Side-chain replacements in a nanobody designed against maleate isomerase

The target is a maleate isomerase from Burkholderiales, an enzyme that converts maleate to fumarate. The site is a surface formed mostly by loops and helices, where exposed backbone lies among nonpolar and charged side chains.

Target sequence: MRSTTQPHRIGLIVPSSNTTLESEIPELLRRQQASGGYRFTCHSSRLRLQQVTPEALQRMNESAEKAVDELCDARVDALIYACLVALMLKGRDGIQSTQARLARPCMSTPSGGKAPAVVTSAGALVNALRALNASRVSMITPYHKQLTERVAATLGEYGITVVHSRSLEVVDNVEVGRLDPDKLLALASQMDFSGSDALVLSACVQMPSLPVIEEAEQRFGLPVISAATASAYELLQRLDIEPDIVDAGSLLRPRVEMLKVPA

Starting nanobody sequence: QVQLQESGGGLVQPGGSLRLSCAASGSISSINVRGWYRQTPGNQRELVATINSGGELFYADSLKGRFTISRENAENTVYLQMNSLKPEDTAIYYCKYSQRPDYRTFAQYWGQGTQVTVSS

All structures and effects on binding are computed rather than measured. Residues are numbered sequentially along each chain, not by an antibody scheme.

In the starting design, nanobody framework residues Gln44, Arg45, Leu47 and Trp110 together meet target His164, Asp192, Ser194 and Phe220. The binding loops CDR1, CDR2 and CDR3 gather around the target stretch from Arg219 to Pro223. Each candidate is made from, and compared with, the running best.

The first candidate combines S29L in CDR1 with Y103S in CDR3. Ser29 has no persistent contact, and Tyr103 only grazes target Met258. The modelled interface improves greatly, and both replacements are carried forward. Leu29 rests against target Lys260, while Ser103 hydrogen-bonds to the backbone of Pro254 and Val256, partly through its own main chain. The smaller residue may let CDR3 approach this target loop, although neither replacement can be credited alone.

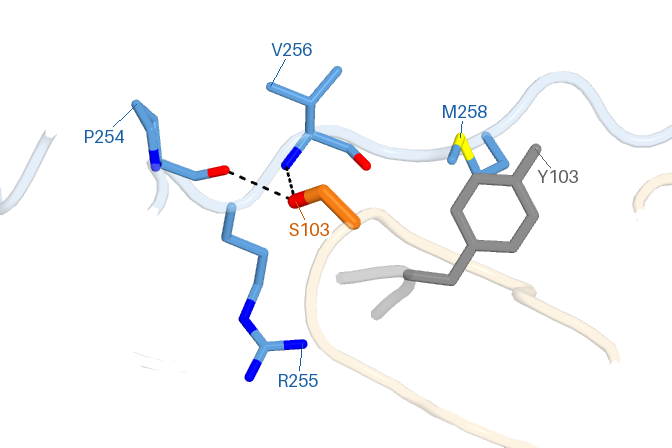
Y103S beside target Pro254 to Val256 and Met258, with the earlier binder overlaid on the new pose, the old side chain gray, the new one orange and target residues blue. Here and below, any dashes link polar atoms that lie close in one sampled model; some don't hold up in repeat predictions, and the text doesn't count them.

The second candidate pairs S30Y in CDR1 with F58I in CDR2. Ser30 brushes target Met258, and Phe58 lies against Ser189 and Arg219. This variant is predicted to bind far more weakly and cannot be placed reliably on the target. Loss of the flat ring at 58 or added bulk at 30 could be responsible.

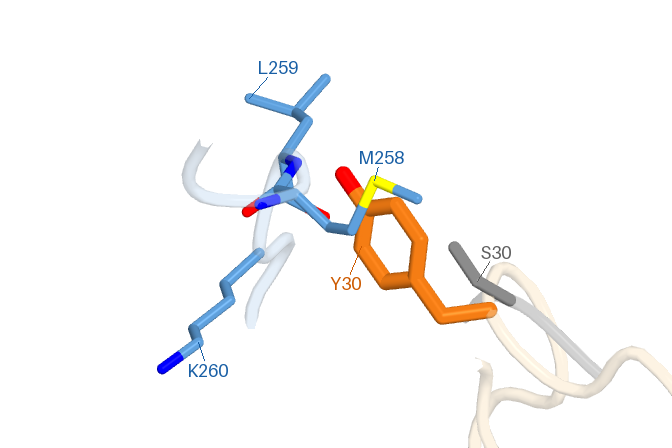
S30Y, overlaid on the earlier pose, near target Met258, Leu259 and Lys260.

Next, D102S removes a CDR3 aspartate that forms a salt bridge with target Arg255. Predicted binding is essentially unchanged, and the running best stands. Ser102 contacts target Glu257, while nanobody Arg104 gains a salt bridge to Glu242 and a hydrogen bond to the Leu251 backbone, which may offset the lost charge pair.

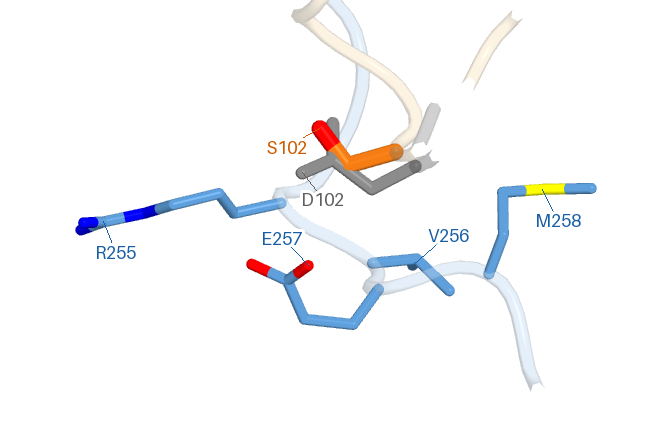
D102S with target Arg255 through Met258.

The fourth candidate carries S103Q and R104D. In the running best, Ser103 bonds to the target backbone at Pro254 and Val256, and Arg104 does so at Arg253. The modelled interface deteriorates sharply, leaving no dependable pose. A longer side chain and a reversed charge could each disturb these bonds, and their effects cannot be separated here.

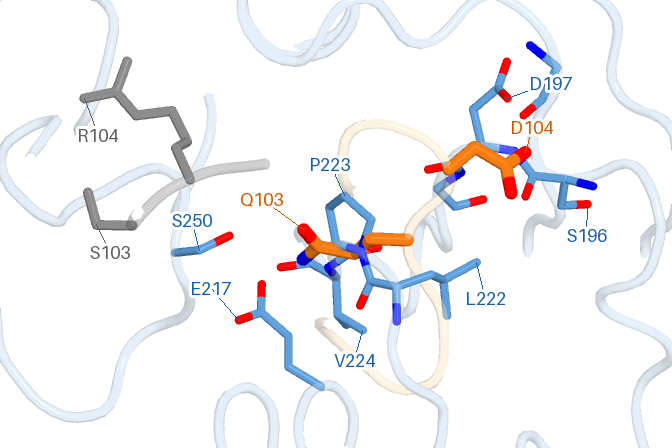
S103Q and R104D, overlaid on the earlier pose, with target residues including Glu217, Leu222, Pro223 and Ser250.

S103E alone puts glutamate in place of the serine that holds the backbone of target Pro254 and Val256. The result is expected to be a much weaker binder, and its position on the target is uncertain. Despite the target arginines nearby, a carboxylate may be ill suited here because it cannot donate hydrogen bonds to backbone carbonyls.

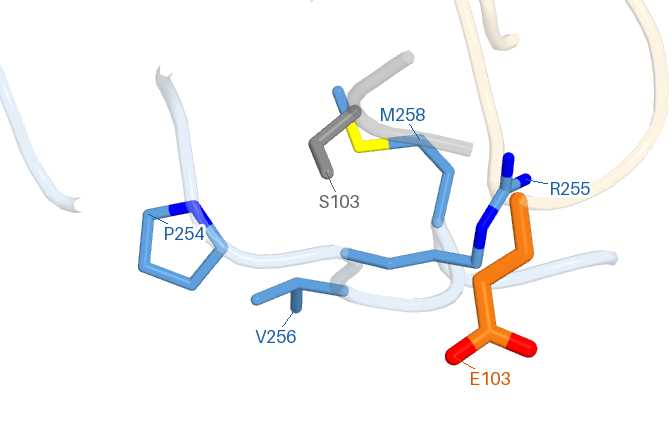
S103E, overlaid on the earlier pose, near target Pro254, Arg255 and Val256.

In the sixth candidate, F58E exchanges the ring lying on target Ser189 and Arg219 for an acid. Predicted binding is far weaker, with no well-defined complex. Glutamate could in principle pair with Arg219, so the result suggests that nonpolar packing matters more at this spot than complementary charge.

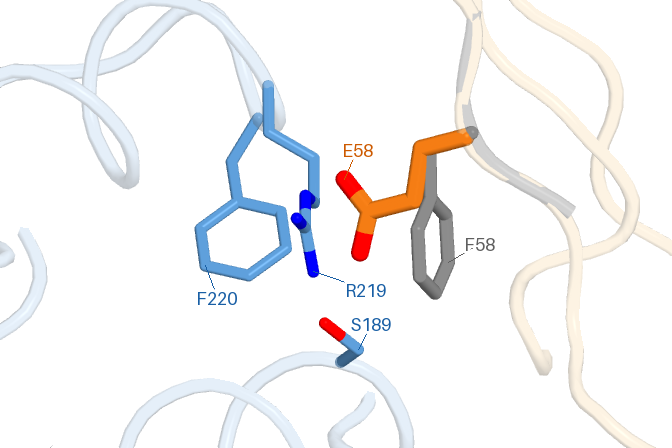
F58E, overlaid on the earlier pose, beside target Ser189, Arg219 and Phe220.

S103D introduces a shorter acid where serine bonds to target Pro254 and Val256. The modelled interface deteriorates severely, and no reliable pose emerges. Since aspartate and glutamate fare alike, negative charge is a likelier cause than length.

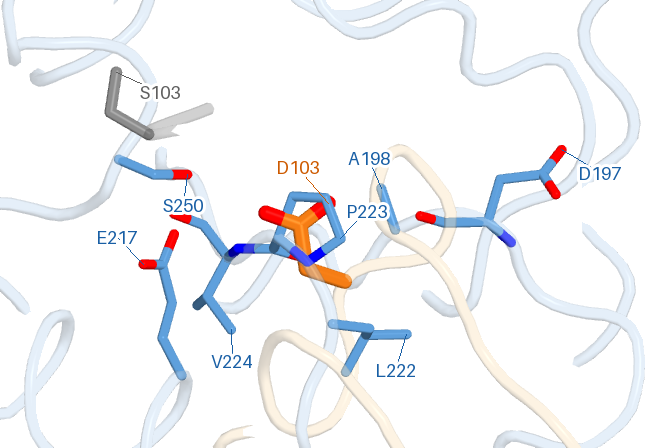
S103D, overlaid on the earlier pose, with target residues including Asp197, Glu217 and Pro223.

The eighth candidate joins D102F and S103W, replacing both the partner of target Arg255 and the serine bonded to Pro254 and Val256. It is predicted to bind more weakly. The pose shifts, Phe102 finds no lasting contact, and Trp103 lies against target Pro254 and Arg255 while bonding to the Arg253 and Pro254 backbone. Nanobody Arg104 reaches target Tyr233 and Leu251, but Leu29 leaves Lys260. The two rings may fit only at the cost of a less favorable arrangement.

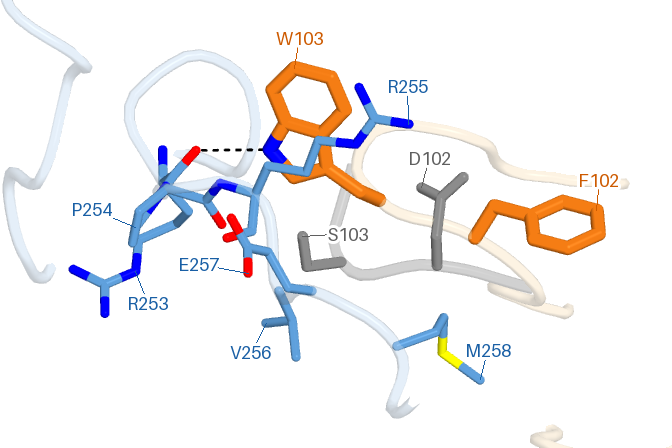
D102F and S103W along target Arg253 through Met258.

F106L shrinks a CDR3 residue nestled among target Glu217, Gly221, Leu222, Pro223 and Ser250. The modelled interface is about as good as before, and the replacement is not kept. Leu106 retains all these neighbors except Ser250, suggesting that an aliphatic side chain can supply most of the packing. Elsewhere, nanobody Arg100 gains a salt bridge to target Glu217 and a hydrogen bond to Ser250, but approaches the like-charged Arg253. Nanobody Leu29 loses its contact with Lys260, and Ser98 its bond to Gly221.

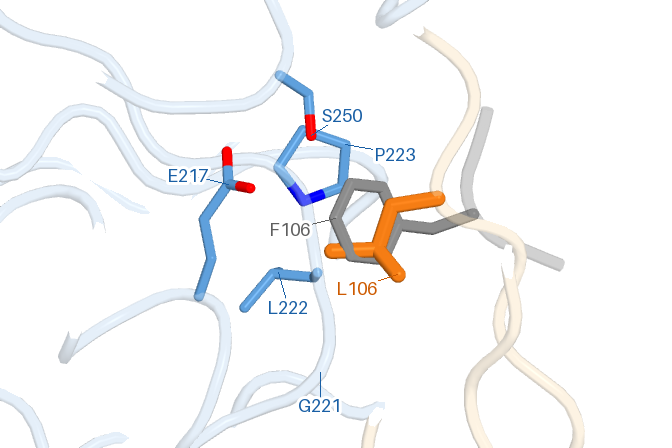
F106L among target Glu217, Gly221 to Pro223 and Ser250.

With R104K, lysine succeeds the arginine bonded to the backbone of target Arg253. Expected binding stays level, so the running best keeps arginine. Lys104 bonds to the backbone of target Ser250, Leu251 and Arg253 and lies along Pro254 and Arg255. Either long, positive hydrogen-bond donor appears to suit this loop.

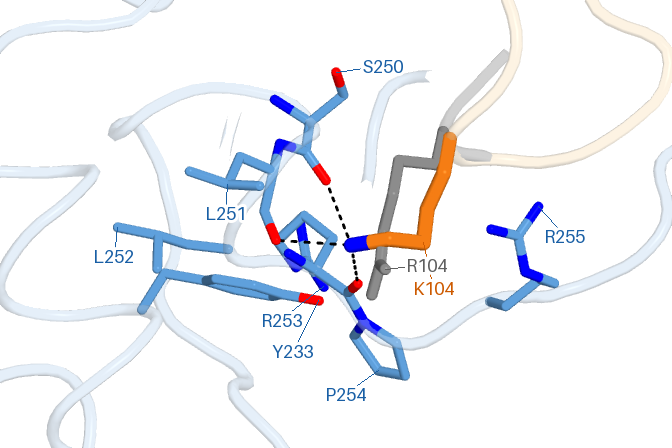
R104K with target Tyr233 and Ser250 through Arg255.

The eleventh candidate combines R104Y and F106S, altering the residue bonded to target Arg253 and the ring covering Gly221 to Pro223. It is expected to be a far weaker binder and has no trustworthy placement. Losing the positive charge, the nonpolar bulk or both may account for this.

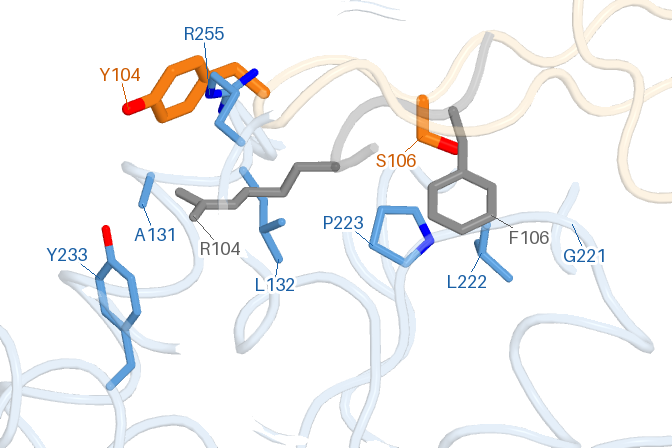
R104Y and F106S, overlaid on the earlier pose, with target residues including Gly221 to Pro223, Tyr233 and Arg255.

Another pairing is N32Q with S103K. Asn32 in CDR1 skims target Glu217, Gln218 and Gly221, while Ser103 bonds to Pro254 and Val256. Predicted binding hardly moves, and neither replacement is retained. Gln32 lightly touches target Gln218, and Lys103 gives up the backbone bonds and sits near the positive Arg253. Nanobody Leu29 loses Lys260, but Arg104 gains a salt bridge to target Glu242 and a backbone hydrogen bond to Ser250. The serine's bonds thus seem dispensable when other contacts compensate.

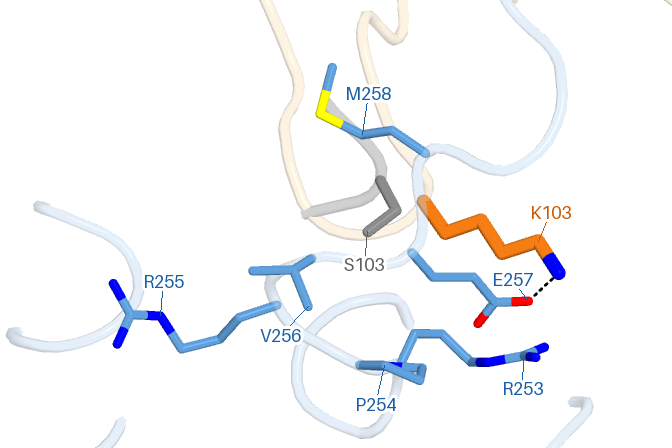
S103K beside target Arg253 through Met258.

D102W places an indole where aspartate pairs with target Arg255. The modelled interface deteriorates markedly. Trp102 leans on target Met258, nanobody Arg104 adds a bond to the Leu251 backbone, and Leu29 parts from Lys260. Because serine is tolerated at 102, bulk is a more plausible cause than the lost salt bridge alone, though the contacts do not explain so large an effect.

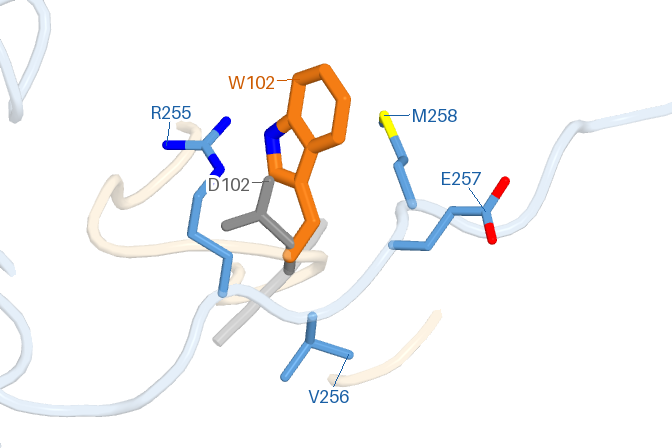
D102W near target Arg255 through Met258.

F106W enlarges the ring that contacts target Glu217, Gly221 to Pro223 and Ser250. This candidate is predicted to bind more tightly and becomes the running best. Trp106 trades Ser250 for Gln218, keeps the other contacts and hydrogen-bonds to Glu217, while nanobody Arg104 gains a salt bridge to target Glu242. The indole probably suits this patch by offering both a broad face and an NH donor for the neighboring acid.

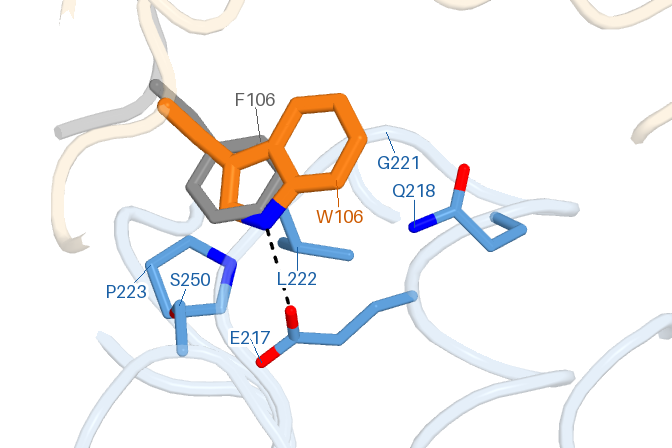
F106W among target Glu217, Gln218, Gly221 to Pro223 and Ser250.

The fifteenth candidate applies F58E to the Trp106 design, in which Phe58 still rests on target Ser189 and Arg219. It is predicted to bind much more weakly, lacks a reliable pose and is set aside. The gain at 106 apparently cannot make up for an acid in place of this ring.

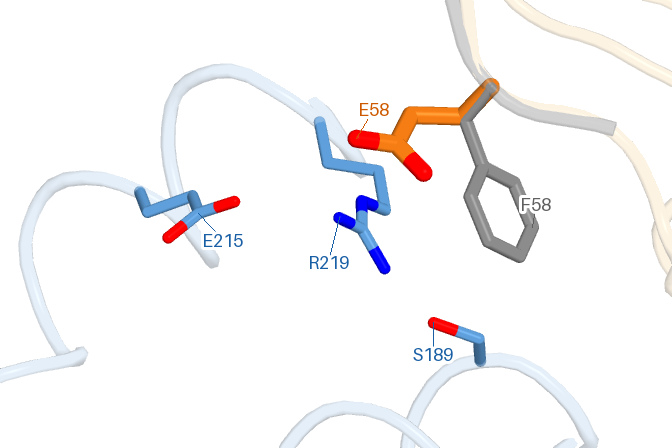
F58E, overlaid on the earlier pose, near target Ser189, Glu215 and Arg219.

The best design overall carries S29L, Y103S and F106W. Its interface is modelled with confidence, and it is expected to be a much stronger binder than the starting nanobody.

Final nanobody sequence: QVQLQESGGGLVQPGGSLRLSCAASGSILSINVRGWYRQTPGNQRELVATINSGGELFYADSLKGRFTISRENAENTVYLQMNSLKPEDTAIYYCKYSQRPDSRTWAQYWGQGTQVTVSS

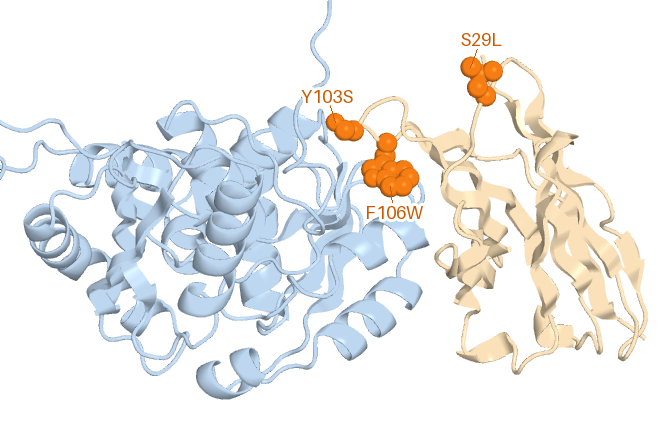
The whole final complex, with the target pale blue, the nanobody pale orange and the side chains from S29L, Y103S and F106W as orange spheres.

The predictions favor a binder that covers target Glu217 to Pro223 and hydrogen-bonds to exposed backbone. Nanobody Thr50, Lys96, Ser98 and Gln108 supply such bonds, and the framework adds contacts around target Asp192 and Ser194, although none of these positions is varied. Binder position 106 calls for a large, mostly nonpolar residue, preferably tryptophan, and position 58 does best with the phenylalanine it starts with. Leu29 is of uncertain value, since its contact can vanish with little predicted change.

Along target Arg253 to Val256, the predictions favor serine at binder position 103, with lysine tolerated alongside N32Q. They also favor arginine or lysine at 104 and a small polar residue, aspartate or serine, at 102. They argue against acids at 58 and 103, bulky aromatics at 102 and, on the evidence of paired replacements only, removing the positive charge at 104 or the bulk at 106.